Scientist: The target is mouse glycine-N-acyltransferase-like protein 3 (Glyatl3): MLVLKCSTKLFILENMLKSHFPESLKVYGAVMNINRGNPFQKEVVLDSWPNFKVIITRREREAETDNLDHYTNAYAVFYKDIRAYQQLLEEHDVINWDQVFQIQGLQSELYAASKAVAKARLLDLDINLASFKAVHFSPVSSVPDHSFLTGPTPRLTYLSVSDADLLNRTWSRGGNQQCLRYLANLIACFPSVCVRDEKGNPVSWGITDQFATMCHGYTLPDHRRKGYSRLVALTLARKLQSRGFPSQGNVLDDNLASINLLKSVQAEFLPCRFHRLILTPAAFSRQAHL

Our 80-residue minibinder starts as: SEPVEVYVVLKDPKGKVTEYIFEVSPEMSVREVLEFIAEFLGLDPSKFRLTFDGEPLPLDQPLSDLGIEPGAELRIERKE

This is the structural model for those sequences.
């Protein structure tokens, strides 16, 4: 086990990860943010350097201050060899298993391998798997064409931290204090796009997470069918591309509105899926029900 | 001072016009406003300029010195 702290090696790693797209995209996004001020206080764990078979990005232990904040306490994984992934996690204290947390990656064996590691370590935890389509926006080489707009002239801005409450209330997996703090931190640290009404209230938005993934796209019901969701998605994608980030996203199979939006902007569906594991120790699950 | 809203007009190569509203501070230099709008829209600011009433705006002057009032219409366009 090696914690890679050298800034020169971390920059080399960022470039090496490009040759492993799309499967490395979550780790790549985390490493890019580590190399650009490290606002989420993350670190890189490897099996070996430079000939690694496994890369895991994790929160620094000192930064893990809330055992229920699985939104922030998320691990991104890329492996060249699934057995090396299992071995690294079985033989070393890479993961803090004594919390609610996430494991994320773009490789199909991630769930089964992570479950096997938990069993080998005799851990009593629940693992919730969600699987998503993975998408990428093609590079934009010309001046934007926003002729699809049919509503009032859009007031384009960034989200502010005070807008996190609205995002928390409108997200199906939100509505709690951990999610509120998480969304506020994403807005404070990473790119966003927002359309506001005349009173300054957000009516359509999208943000970026700690893995440089476009997420939380939403338009208030009364402001739909004006082209704002397309404007937000395209503008955020261009913004990320201008900063050298991949413009990537994830969408559930049953989220037909978002799939149709992505098709309407000709986003490319990647030949892999995004896998998100939420791991809950049994003690925490029983407490949550009380 | 308080931020002001300006209209920003972008014309594509086919002659299609798109309009946006941006909130800017009057103390911002033209350079800062150009960099903000261009970055926000994913344009290379070194390849674009801001014009007002058909005239290029001087990069190193604040908007407040140039008579740019709330609701002013600026054009962001590619340099020659």
């Amino acid at each position: 086990m090696l914690v890679l702290k050298c800034s020169t090696k971390l920059f080399i790693l960022e470039n090496m990860l490009k040759s492993h797209f799309p499967e490395s995209l979550k780790v790549y996004g985390a490493v890019m943010n580590i190399n650009r001020g490290n606002p989420f206080q993350k670190e890189v764990v490897l099996d070996s350097w430079p000939n690694f078979k496994v890369i895991i990005t994790r929160r620094e232990r000192e930064a893990e201050t809330d055992n229920l904040d699985h939104y922030t306490n998320a691990y991104a994984v890329f492996y060249k060899d699934i057995r090396a992934y299992q071995q690294l996690l079985e033989e070393h204290d890479v993961i803090n298993w004594d919390q609610v947390f996430q494991i994320q990656g773009l490789q199909s064996e991630l769930y089964a391998a992570s479950k096997a590691v938990a069993k080998a370590r005799l851990l009593d935890l629940d693992i919730n798997l969600a699987s998503f389509k993975a998408v990428h926006f093609s590079p934009v080489s010309s001046v934007p064409d926003h002729s699809f707009l049919t509503g009032p002239t859009p007031r384009l801005t960034y989200l502010s931290v005070s807008d996190a409450d609205l995002l928390n209330r409108t997200w199906s997996r939100g509505g709690n204090q951990q999610c509120l703090r998480y969304l506020a931190n994403l807005i404070a640290c990473f790119p966003s796009v927002c359309v506001r009404d005349e009173k300054g209230n957000p009516v359509s938005w999208g943000i970026t997470d700690q893995f440089a993934t476009m997420c939380h796209g939403y338009t208030l019901p009364d402001h739909r069918r004006k082209g704002y969701s397309r404007l937000v998605a395209l503008t955020l994608a261009r913004k990320l591309q201008s900063r050298g980030f991949p413009s990537q996203g994830n969408v559930l199979d049953d989220n037909l509105a978002s799939i149709n939006l992505l098709k309407s902007v000709q986003a490319e569906f990647l030949p892999c899926r995004f896998h998100r594991l939420i791991l809950t120790p049994a003690a925490f699950s029983r407490q949550a029900h009380l | 001072s308080e931020p002001v809203e300006v209209y920003v007009v972008l014309k594509d190569p086919k002659g299609k016009v798109t309009e946006y509203i941006f909130e800017v501070s009057p103390e911002m230099s033209v350079r800062e406003v150009l960099e903000f709008i261009a970055e926000f829209l994913g344009l290379d600011p070194s390849k674009f300029r801001l014009t007002f009433d058909g005239e290029p705006l001087p990069l190193d002057q604040p908007l407040s010195d140039l008579g740019i009032e709330p609701g002013a219409e600026l054009r962001i366009e590619r340099k020659e």

Where is the site?

Colleague: On target loop residues between Ser142 and Tyr158, and helical ones between Leu231 and Arg243. Every structure and effect on binding here is a computational prediction, not a measurement.

Scientist: What verdict would you give the binder substitutions Ile21→Val, Leu41→Ile and Phe48→Met?

Colleague: Very unfavourable; predicted binding drops sharply. Ile21, in strand 2, pairs with the target's backbone at Pro154 and Leu156, Phe48 meets target Val143, and Leu41 grazes the site. The mutant cannot be placed reliably, so the cause is unclear.

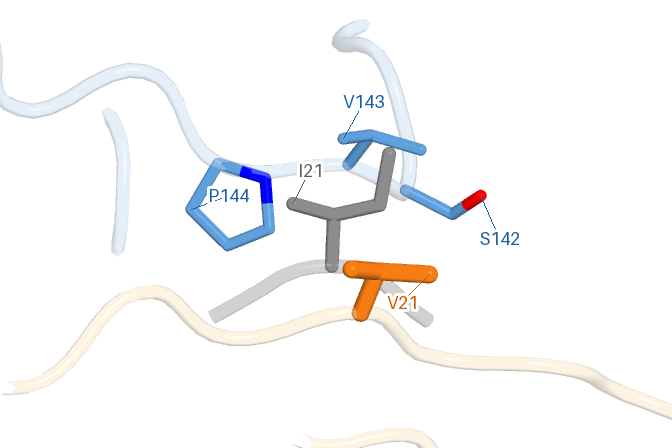
Ile21→Val near target Ser142, Val143 and Pro144, with the old binder overlaid on the new pose (old side chain gray, new orange, target blue). These views use one predicted model apiece and draw its polar contacts as dashes; the text follows the consensus of the predictions, so the two can differ.

Scientist: Would Asp12→Ile bind less well than the starting design?

Colleague: Yes, far less well, by prediction. It removes a strand 1 negative charge near target Asp145, which should ease repulsion, yet no dependable pose emerges to explain the loss.

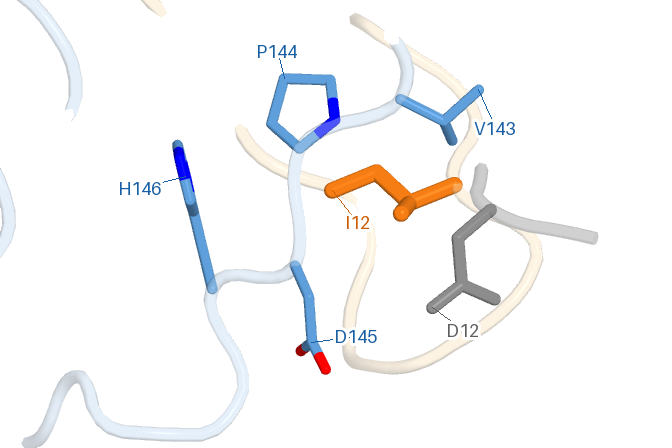
Asp12→Ile beside target Val143, Pro144, Asp145 and His146.

Scientist: How do Lys11→Thr, Val17→Thr and Ile76→Val alter recognition?

Colleague: Modelled recognition improves, making this the best design so far. The contacts don't say why: binder position 11 still only brushes target Val143, and the other two strand positions make no lasting contact.

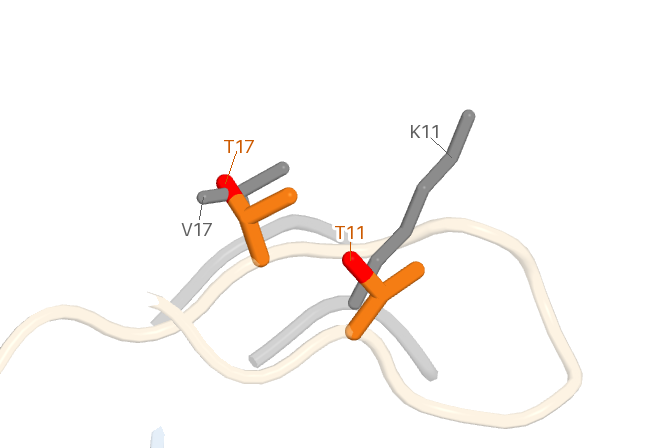
Lys11→Thr and Val17→Thr, with no target residue near enough to draw.

Scientist: Does adding Asp12→Ile and Lys14→Asn make it stronger or weaker?

Colleague: Neither; it is predicted about on par, so they are not kept. Ile12 rests against target Val143 and Asp145 without the charge clash, and loop residue Asn14 just reaches Asp145. Ile12's effect apparently depends on the surrounding sequence.

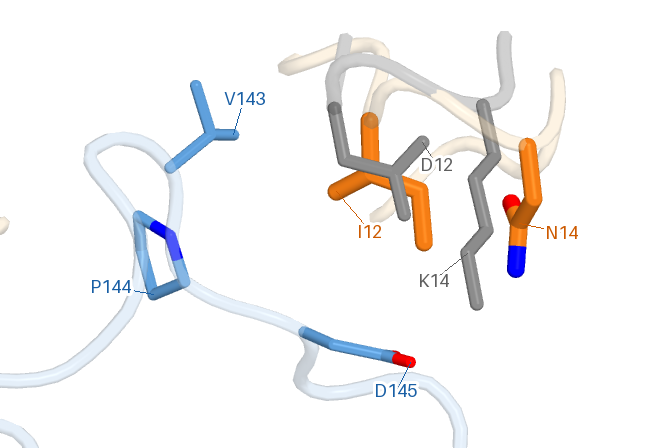
Asp12→Ile and Lys14→Asn beside target Val143, Pro144 and Asp145.

Scientist: What is your verdict on Thr11→Glu, Thr18→Leu and Glu39→Asp?

Colleague: Unfavourable; computed binding goes down. Asp39 in the binder's helix gains bonds to target Tyr158 and Arg243. But strand 2's position 18 shifts from target His146 to Val143 and Asp145, and binder Glu19 loses its hydrogen bond to target Thr153. That rearrangement may outweigh the gains.

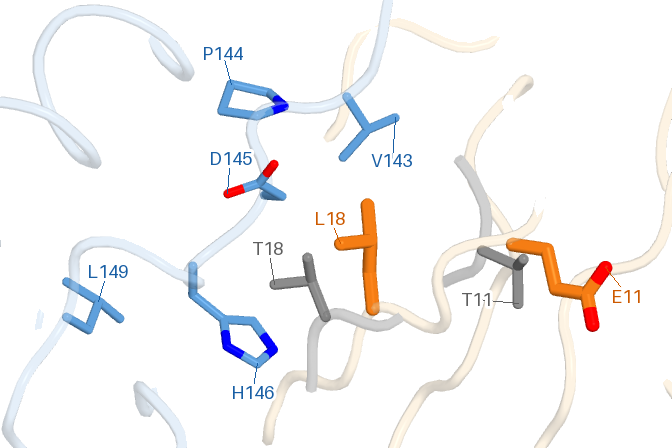
Thr18→Leu and Thr11→Glu near target Val143, Asp145 and His146.

Scientist: Would a mutant with Thr11→Glu, Asp12→Leu, Lys14→Asn, Glu19→Tyr and Leu41→Phe bind less well than the best design so far?

Colleague: No, it is expected to bind better, and all five carry forward. Where Leu41 hardly reached from the helix, the larger Phe41 lies against target His146 and Leu156. Leu12 meets target Asp145 without repulsion, although Tyr19 gives up the hydrogen bond to target Thr153. Fuller packing and charge relief may both help, but no substitution is isolated.

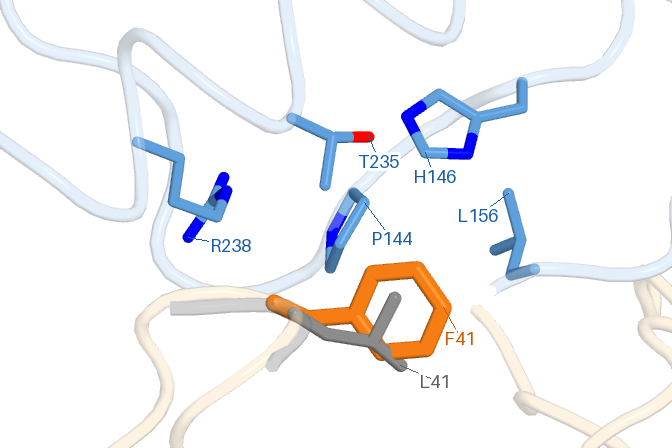
Leu41→Phe among target Pro144, His146, Leu156, Thr235 and Arg238.

Scientist: How do Lys16→Arg and Val76→Ile change recognition?

Colleague: It worsens greatly in the prediction. Unlike the lysine, Arg16 in strand 2 bonds to target Asp145 and Ser147, while position 76 stays out of contact. However, binder Tyr20 loses its hydrogen bond to target His146, and binder Leu10 and Leu43 leave target Pro144, suggesting a less favourable seating.

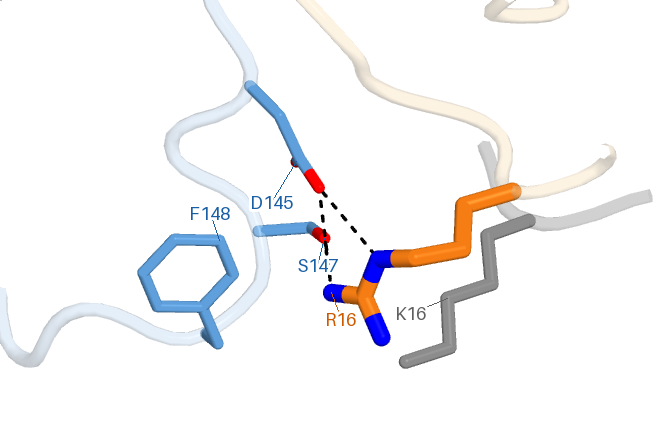
Lys16→Arg beside target Asp145, Ser147 and Phe148.

Scientist: Is the mutant with Phe36→Ile, Glu39→Gln and Gly42→Tyr stronger or weaker than the best design so far?

Colleague: Much weaker, as modelled, with no trustworthy placement. Phe36 had leaned on target Tyr158, while Glu39 and Gly42 skimmed the target's helix. Losing the aromatic ring or crowding the glycine's loop could be responsible.

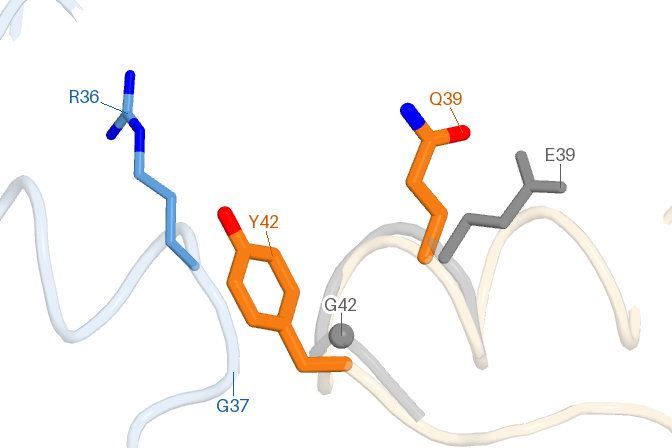
Gly42→Tyr and Glu39→Gln near target Arg36 and Gly37, with the old binder overlaid on the new pose.

Scientist: How would you judge Glu11→Thr, Asn14→Asp, Lys16→Arg, Thr17→Lys and Val76→Ile?

Colleague: Favourably; predicted binding rises, and this becomes the best design so far. Arg16 gains a hydrogen bond to target Ser147, while the other four make little or no contact. Binder Thr18 regains target His146, and binder Glu39 settles against target Lys239. Arg16 and Ile76 hurt as a pair earlier, so the accompanying substitutions seem to matter.

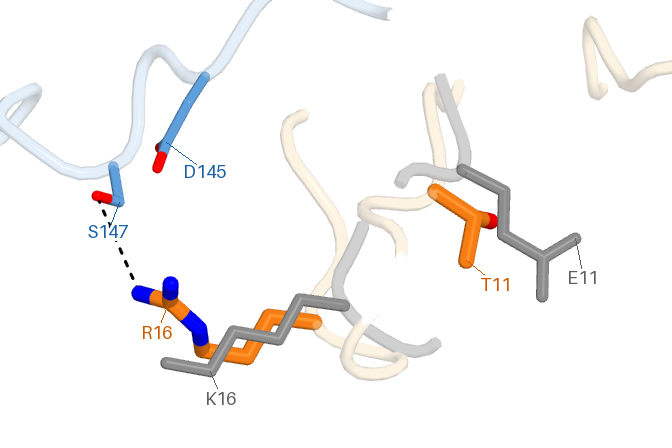
Lys16→Arg and Glu11→Thr with target Asp145 and Ser147.

Scientist: Would it bind less well with Glu5→Gln, Tyr19→Gln and Tyr20→Ser?

Colleague: Yes, predicted binding is far poorer, and the pose becomes uncertain. Glutamine cannot reproduce Glu5's salt bridge from strand 1 to target Arg155, and serine is probably too short to replace Tyr20 against target His146. Either loss could matter; Tyr19 had only a glancing contact.

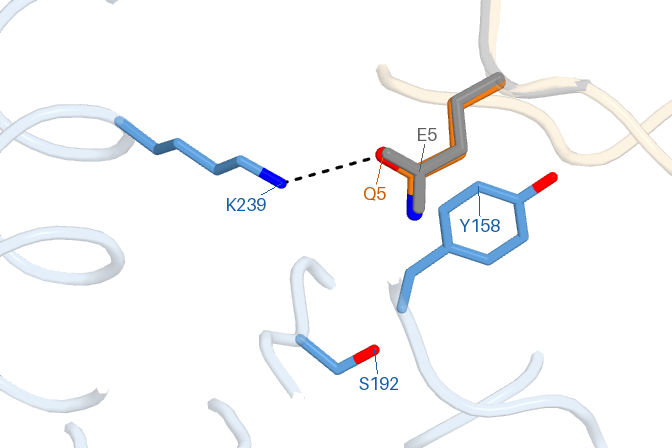
Glu5→Gln near target Tyr158, Ser192 and Lys239, with the old binder overlaid on the new pose.

Scientist: What do Leu12→Val and Lys17→Glu do to recognition?

Colleague: Computed recognition is essentially unchanged, and neither is kept. The smaller Val12 still reaches target Asp145, and binder position 17 remains unengaged with either charge.

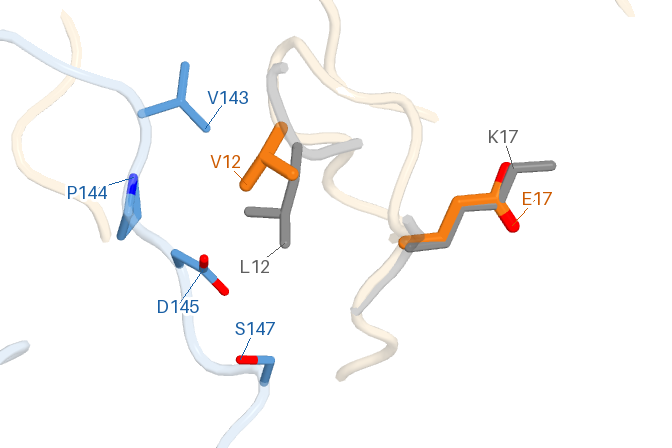
Leu12→Val and Lys17→Glu near target Val143, Asp145 and Ser147.

Scientist: Do Lys17→Glu, Tyr19→Glu and Arg78→Leu give a stronger or weaker binder than the best design so far?

Colleague: Weaker, by prediction. Glu17 gains a backbone hydrogen bond to target Ser147, but binder Arg16 loses its bond there, and binder Leu10 and Thr18 part from target Pro144 and His146, which may explain the decline. Binder position 19 stays marginal, and 78, in strand 4, never settles against the target.

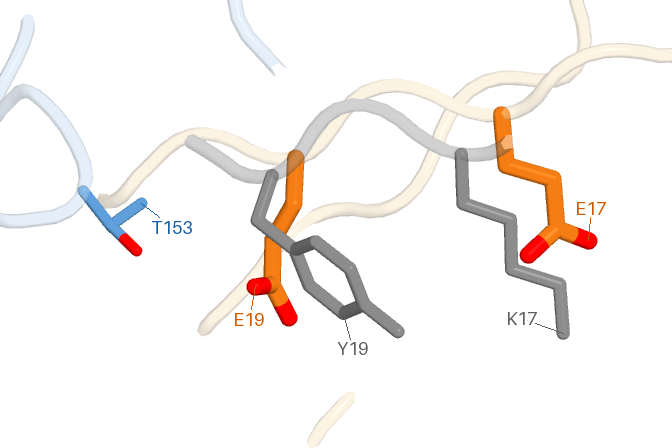
Tyr19→Glu and Lys17→Glu with target Thr153.

Scientist: What verdict do Leu12→His and Phe41→Asp get?

Colleague: Very unfavourable; predicted binding falls steeply, leaving no credible pose. Leu12 had touched target Asp145, and Phe41 had nestled among target Pro144, His146 and Leu156, where a small, charged aspartate is probably costly to bury. The new histidine may contribute too.

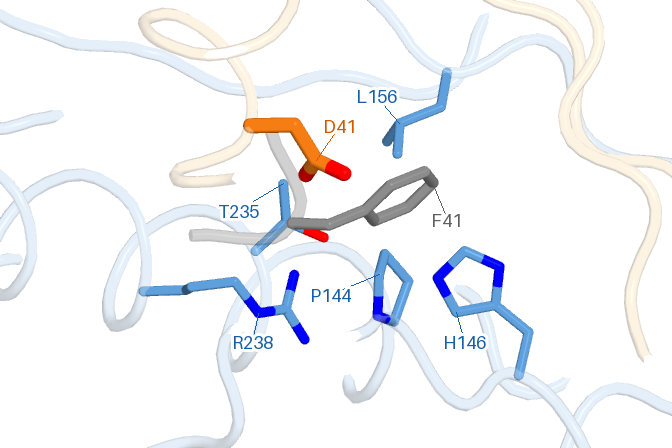
Phe41→Asp among target Pro144, His146, Leu156, Thr235 and Arg238.

Scientist: Would a mutant with Leu12→Ile, Lys17→Glu and Tyr19→Glu bind less well than the best design so far?

Colleague: Yes, slightly less well in the prediction, so they are not kept. Ile12 keeps leucine's contact with target Asp145, Glu19 sits more snugly on target Thr153, and Glu17 stays free. Binder Glu39 loses its packing against target Lys239, a possible small cost.

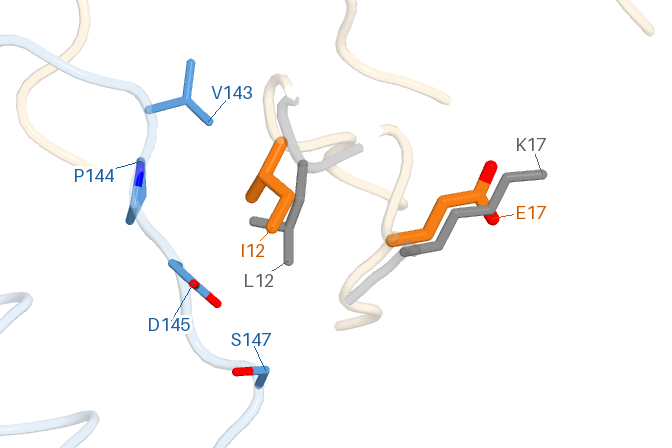
Leu12→Ile and Lys17→Glu near target Val143, Asp145 and Ser147.

Scientist: Which design is best overall?

Colleague: The one carrying Lys11→Thr, Asp12→Leu, Lys14→Asp, Lys16→Arg, Val17→Lys, Glu19→Tyr and Leu41→Phe. Its interface is confidently modelled, and it is predicted to bind far better than the start: SEPVEVYVVLTLPDGRKTYYIFEVSPEMSVREVLEFIAEFFGLDPSKFRLTFDGEPLPLDQPLSDLGIEPGAELRIERKE

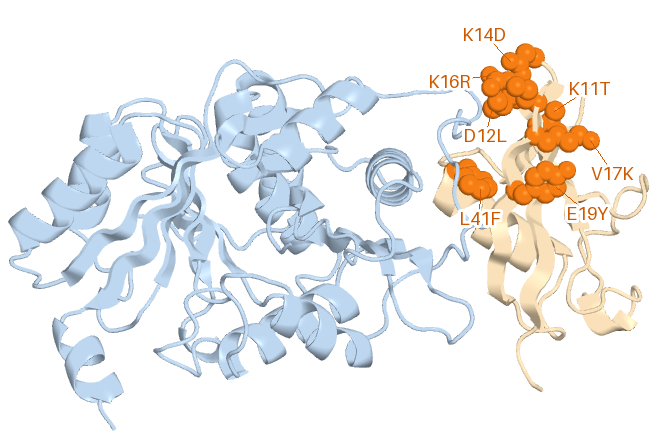
The final complex, with the target pale blue, the binder pale orange and its changed side chains as orange spheres.

Scientist: What does this target want from a binder?

Colleague: The predictions favour a binder strand that pairs with the target's backbone through Ile21, with Tyr20 against target His146. They favour aromatics at binder positions 22, 36, 40 and 41 around target Leu156 and Tyr158, and hydrophobic side chains at 10, 43 and 48 over target Val143. Binder Glu5, Arg16 and Glu39 supply polar partners for target Arg155, Ser147 and Arg243, respectively. An aliphatic residue suits binder position 12, though, like Arg16, it depends on context. The predictions argue against combinations that neutralise binder Glu5, strip the rings from Tyr20, Phe36 or Phe48, or put aspartate at 41.